Nanobody substitutions against a fungal BolA-like protein

A tryptophan on one helix of the target, a fungal BolA-like protein, marks the site this nanobody faces. Around it lie strand residues, both charged and nonpolar, and beyond the helix runs a loop.

Target sequence: MPVSKQLLESLLTEKLSPSHLEVIDTSNGCGQSFDVLVVSSLFEGKSVLQRHRLVNEAAKAEIAEIHAFSQKTYTPEQWRVMVEKQAAQESDQP

Starting nanobody: AVQLQASGGGFVQPGGSLRLSCAASGFTDRVVAYNWFRQAPGKEREFVSEIYDFGGVTYYADSVKGRFTISRDNSKNTVYLQMNSLRAEDTATYYCAKVVIIPKNWKIYRYWGQGTQVTVSS

Computed backbone of the complex, before any changes:
């Protein structure tokens, strides 16, 4: 069965309760390659490796079918810091 | 272009309440968070509150914690700030902002709305 963006979004949402989630099919819709960005409080107190394992377990069968899978994982606090830093550098001033 | 319209400001006595709303329009659909900021004359703009898109996680400045509540209605693309137990030091122009992410390159932008004046005075 082909892996879809919607399936990955659904599984990651169900298992990880993210405060932000992005799923991109980097194979132009072929389901062969995905980049994901996951923000979850479940990552608090965990190393990057532990966070990646949580993501992999949430969609284990699906990731096994994918040629390439890349992930970025943040706690809500890490995400907030990164978002503010980036937005301050690239935003219009009020 | 994305436009944000903040409304609901006004003149209120100490201890009173106001509800601000911020309606977003435009074609962006990759929201990260909504913010409220405020700025009193001669002061730096300061963070008030934030609500994230997924999970609805909220944050508040210490000065408003317990008195202000941020919420949203995704069906109307609107965010609210309920302000209770208002004090003179809450007097400011209140700005809403929308933070978006562009999925192709992960770039993040903040878009500011027009401000609404809140004046707390006896």

Every structure here, and every gain, loss or tie, is a computational estimate rather than a measurement. All substitutions are in the binder, and each design is built from and compared with the running best, initially the starting nanobody.

What does R30Y/V32I/F54I/Y109V do? It scores below the start. CDR1 gives up Arg30's salt bridge to target Glu22, and CDR2 loses the Phe54 ring lying along target Pro18 to Leu21. Either loss could matter, but the variant cannot be placed reliably.

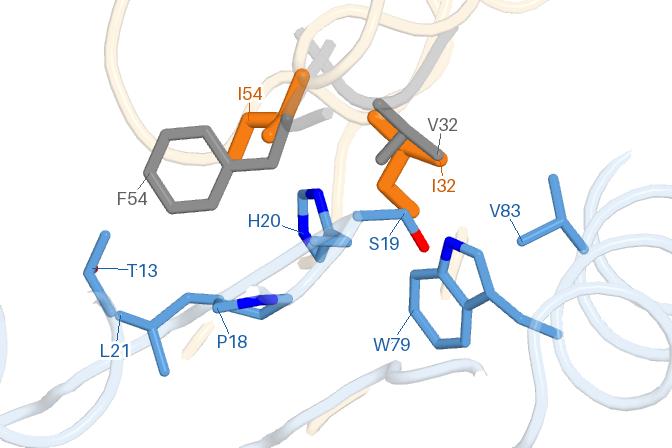
F54I and V32I, with old side chains gray and new ones orange, beside target Pro18, His20 and Trp79 in blue. Here and below, any dashes link polar atoms that lie close in one sampled model; a bond that most other predictions lack is treated as absent in the text.

How does D53Q/Y59D fare? The modelled interaction gets weaker. In CDR2, Asp53 has no steady partner, whereas Tyr59 rests against target Arg80. Aspartate might seem a good match for arginine, but no dependable structure emerges to support that pairing.

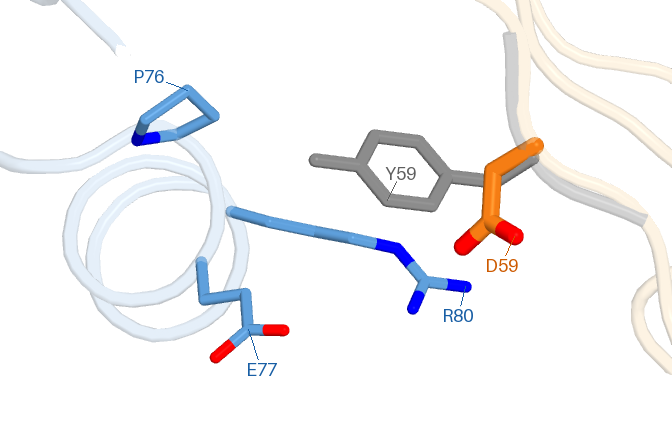
Y59D, overlaid on the earlier pose, near target Pro76, Glu77 and Arg80.

And D53E/I101L/K104R/I108P? This design scores below the start. Ile108 in CDR3 sits against target Trp79, Met82 and Val83, and its backbone hydrogen-bonds to target Gln86. Proline restricts the backbone and lacks an amide hydrogen, so it may disturb this arrangement, though the new geometry is uncertain.

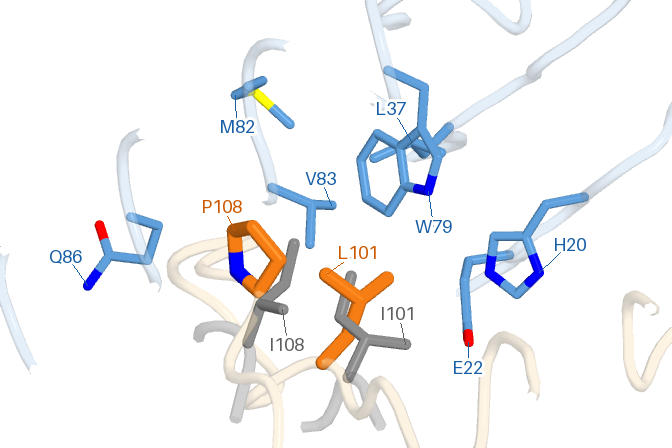
I108P and I101L with target Glu22, Trp79 and Gln86.

What comes of F54L/I101L/I108H? The modelled interaction weakens, leaving no clear binding position. The binder loses a CDR2 ring, reshapes the side chain touching target Glu22, and puts polar histidine where Ile108 meets a largely nonpolar helix face. Their effects cannot be separated.

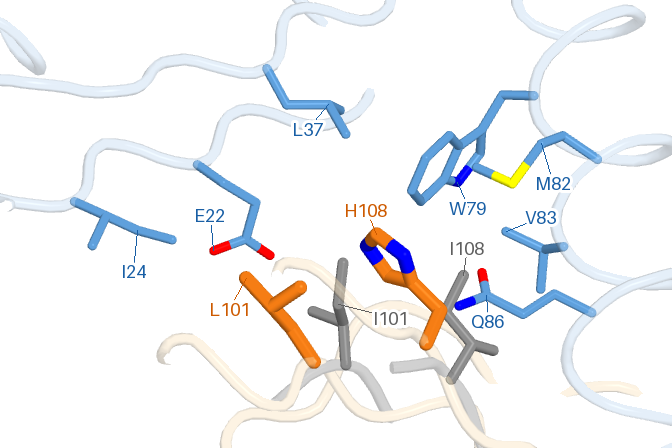
I108H and I101L among target Glu22, Leu37, Trp79 and Val83.

Where does R30T/Y52D/W106R land? It scores below the start, its placement unresolved. Binder Tyr52 originally touches target Trp79 and Arg80, while binder Trp106 covers target Glu22, Ile24 and Leu37. Trading both rings for charges probably costs packing, and Arg30's salt bridge goes too.

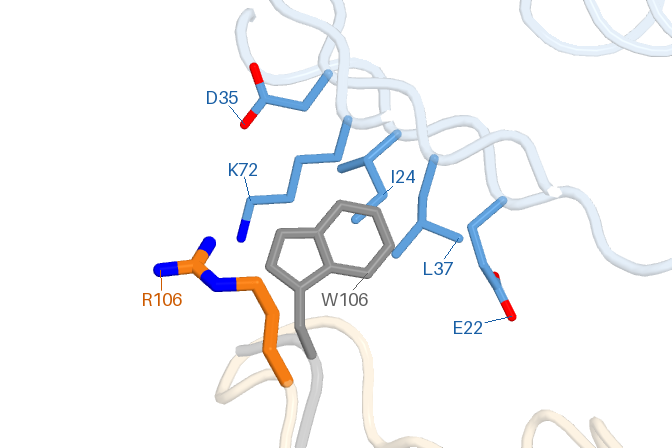
W106R, overlaid on the earlier pose, near target Glu22, Ile24 and Leu37.

What about G55H/V57Y/R110W? The modelled interaction is weaker. Two CDR2 positions with little contact gain bulk, and CDR3 loses the charge that pairs Arg110 with target Glu84. That lost pairing is a plausible cause, but there is no trustworthy structure to check.

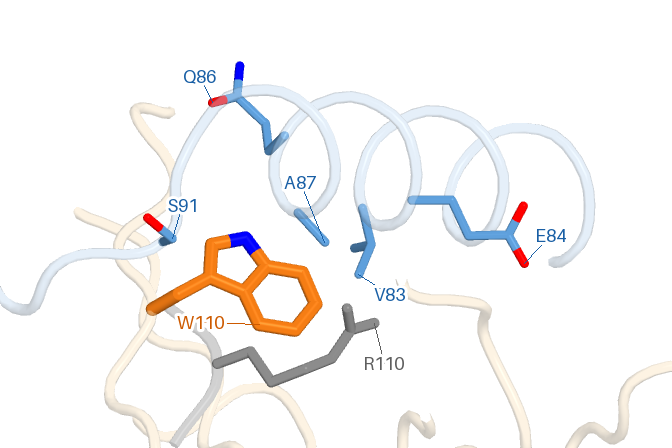
R110W beside target Glu84 and Ala87.

How does V32H/F54P compare? It scores below the start and settles into no definite orientation. Binder Val32 touches target His20 and Trp79, where histidine may be too polar, and proline cannot reproduce the broad face of binder Phe54.

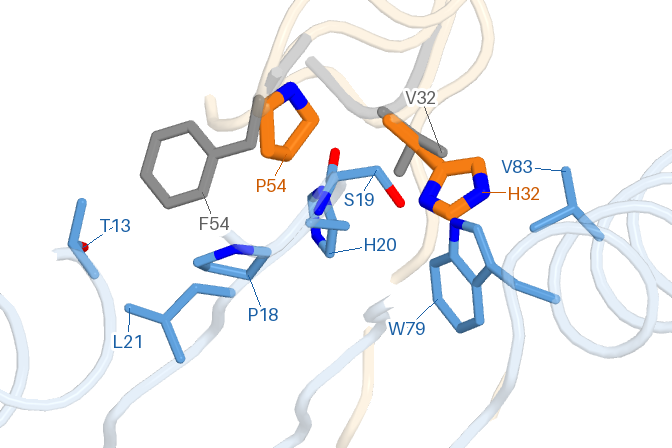
F54P and V32H, overlaid on the earlier pose, near target Pro18, His20 and Trp79.

What happens with V32I/W106F? The modelled interaction gets stronger, and this becomes the running best. Binder Phe106 keeps tryptophan's partners and adds target Asp35, Val36 and Lys72, suggesting that the smaller ring seats better on the strands. Binder Ile32 keeps target His20 and trades Trp79 for Val83. Either substitution could be responsible.

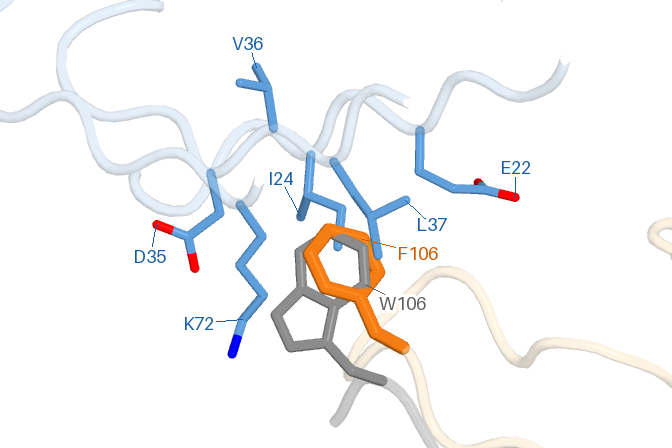
W106F against target Ile24, Asp35, Val36, Leu37 and Lys72.

What does Y59H/F106Y/I108F/R110H bring? It scores far below the running best. Four contacting side chains change together: the ring on the target strands gains a hydroxyl, the residue on the helix grows, and the partners of target Arg80 and Glu84 become histidines. With no credible complex, the cause stays open.

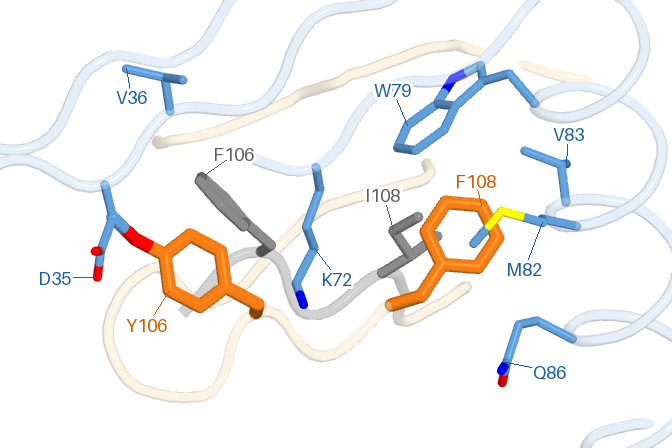
F106Y and I108F with target Asp35, Lys72, Trp79 and Val83.

How about G55N/I108Y? It scores above the running best and replaces it. Binder Asn55 hydrogen-bonds to the backbone of target Pro18, where glycine had no steady contact. Binder Tyr108 stays on the helix while reaching target Leu37 and hydrogen-bonding to target His20. Both new bonds may help, but the whole nanobody also shifts, bringing its Phe47 and Glu50 against target Arg80.

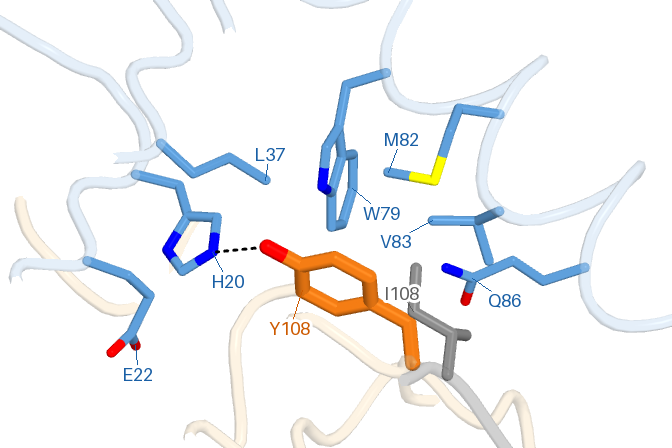
I108Y among target His20, Leu37, Trp79 and Met82.

What follows from N55L/Y111H? The modelled interaction is about unchanged, and the running best stays. Binder Leu55 loses the hydrogen bond to target Pro18, so that bond appears dispensable. Binder Tyr111 only grazes the target loop, and histidine finds no lasting contact.

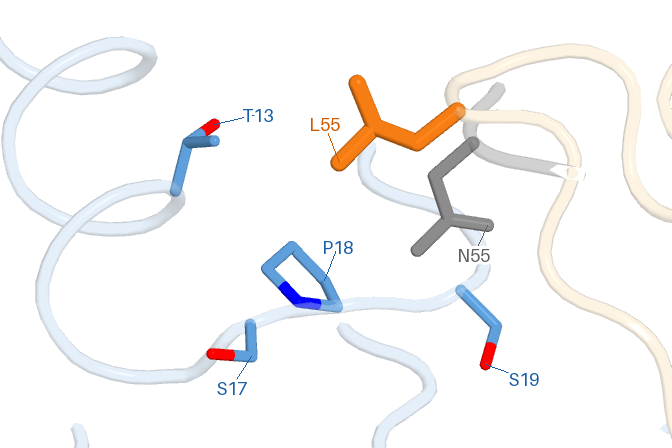
N55L near target Thr13 and Pro18.

Where does I32N/Y52L/Y111V stand? It scores far below the running best. Binder Ile32 and Tyr52 both lie against target His20 and Trp79. A polar amide at one position and the loss of a ring at the other may undo that packing, although the variant's own contacts are unknown.

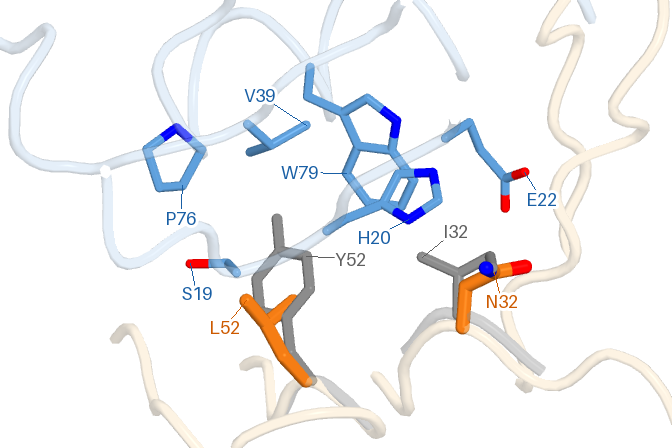
Y52L and I32N, overlaid on the earlier pose, near target Ser19, His20 and Trp79.

What is the effect of F54Y/Y59T? The design scores about level and is not carried forward. Binder Tyr54 keeps a ring on target Pro18 and Ser19 and hydrogen-bonds to target Thr13. Binder Thr59 still touches target Pro76 but loses tyrosine's hydrogen bond to Ser19. Gain and loss may cancel, or both may be minor.

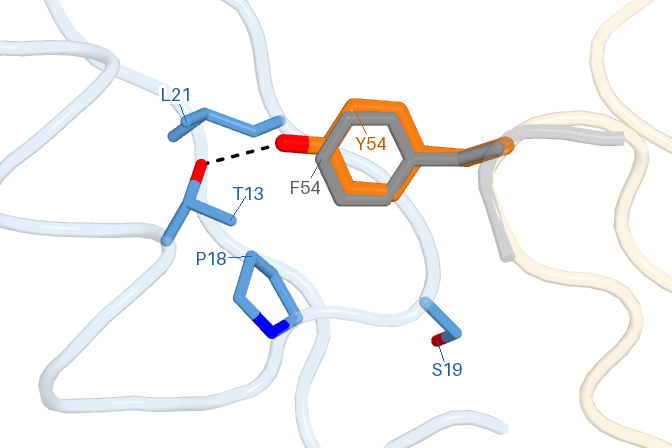
F54Y beside target Thr13, Pro18 and Ser19.

And R30Y/F106D? The modelled interaction gets much weaker, with no convincing arrangement of the pair. The salt bridge to target Glu22 is removed, and a carboxylate replaces the ring covering target Ile24 and Leu37. Repulsion from target Glu22 and Asp35 could compound the lost packing.

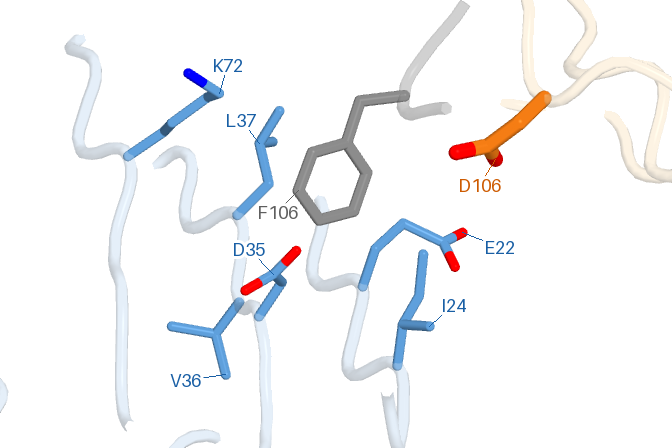
F106D, overlaid on the earlier pose, near target Glu22, Ile24, Asp35 and Leu37.

How does R30Y/Y108K do? It scores far below the running best. Besides losing the same salt bridge, the binder puts a charge where Tyr108 lies among target Leu37, Trp79, Met82 and Val83. Burying lysine there would probably be costly, though its position cannot be established.

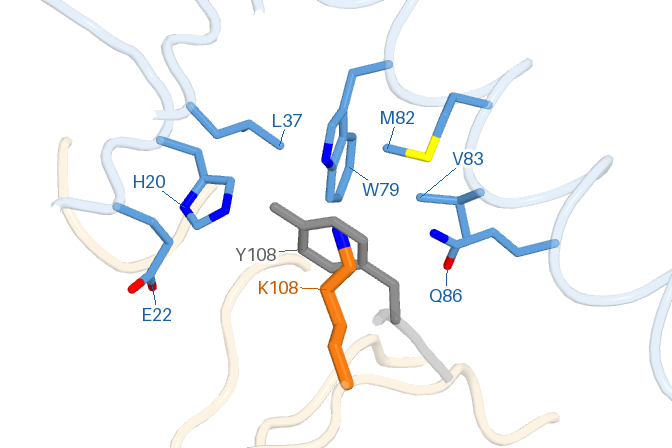
Y108K, overlaid on the earlier pose, among target Leu37, Trp79, Met82 and Val83.

What results from N55D/Y109N? The modelled interaction weakens sharply, and the fit becomes uncertain. Since binder position 55 tolerates leucine, losing its hydrogen bond seems an insufficient explanation. A new negative charge near the backbone of target Pro18, or the loss of binder Tyr109's ring from target Pro94, may matter more.

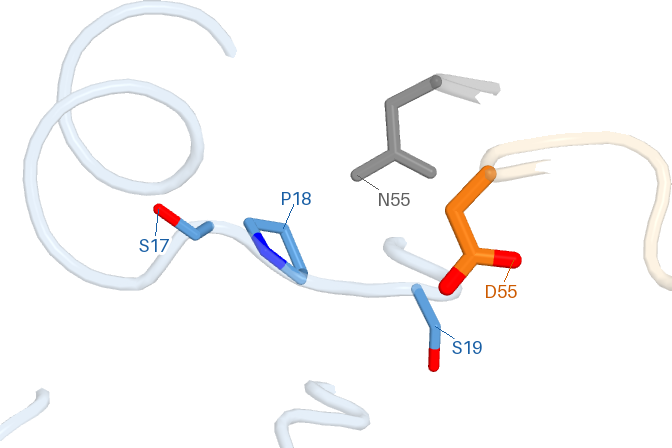
N55D near target Ser17, Pro18 and Ser19.

What does Y52F/P103T/Y111R do? It scores above the running best and takes over. Binder Phe52 keeps target Ser19, His20 and Trp79 and adds Pro76, a neighbor that may suit a less polar ring. In CDR3, Thr103 and Arg111 make little or no contact, like their predecessors, while Tyr109 gains target Glu90. No substitution can be credited alone.

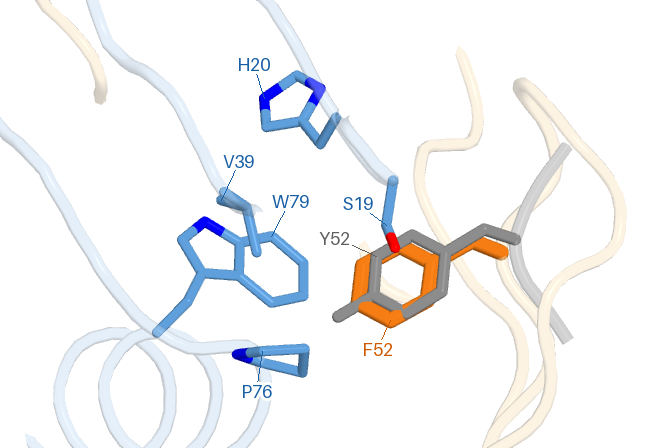
Y52F beside target His20, Pro76 and Trp79.

How does F52Y/K107R/Y108I/R111Y fare? The modelled interaction gets stronger, making this the running best. Three substitutions restore starting residues. Binder Tyr52 moves to target Arg80, and binder Tyr111 rests on target Asp92. Binder Ile108 gives up target His20 and Leu37 to lie along the helix from Trp79 to Ala87. Binder Arg107, like lysine, only skims target Gln86 and Glu90. These contacts do not clearly explain the gain, and the preferred side chains may depend on their surroundings.

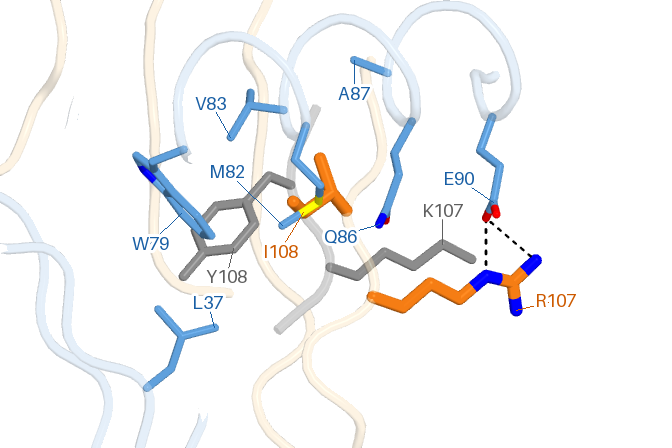
Y108I and K107R with target Trp79, Val83, Gln86 and Glu90.

That design is the best overall. It carries V32I/G55N/P103T/W106F/K107R, scores far above the start and has a confidently predicted interface.

Final nanobody: AVQLQASGGGFVQPGGSLRLSCAASGFTDRVIAYNWFRQAPGKEREFVSEIYDFNGVTYYADSVKGRFTISRDNSKNTVYLQMNSLRAEDTATYYCAKVVIITKNFRIYRYWGQGTQVTVSS

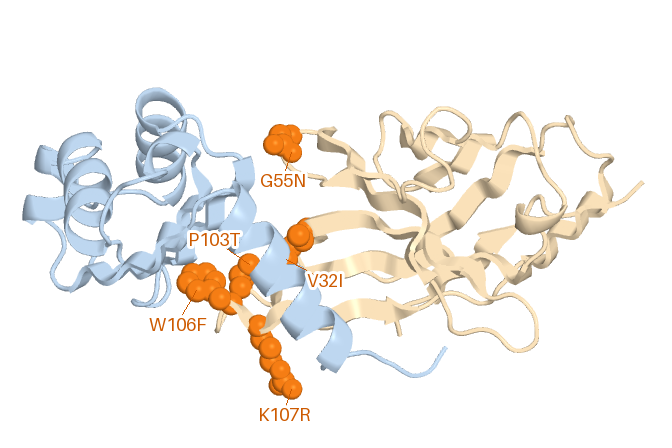
The final complex, with the target pale blue, the binder pale orange and side chains that differ from the start as orange spheres.

What, then, does this target want? The predictions favor two hydrophobic anchors in CDR3: phenylalanine at 106 on the target strands around Ile24 and Leu37, and isoleucine at 108 along the target's Trp79 helix, where tyrosine also serves. Beside them, they favor nonpolar Ile32 and aromatic rings at binder positions 52 and 54. Charges pair up around this packing, with binder Arg30, Glu50 and Arg110 meeting target Glu22, Arg80 and Glu84 respectively, while binder Tyr109 to Trp112 follow the target loop with backbone hydrogen bonds.

The predictions disfavor designs with charges at binder positions 106 or 108, proline at 54 or 108, polar residues at 32, or replacements for Arg30, Tyr109 or Arg110. Even similar side chains are not assured, since Tyr106 and Phe108 appear in a design that scores far lower. Because every design changes several residues at once, these preferences are inferences from combinations.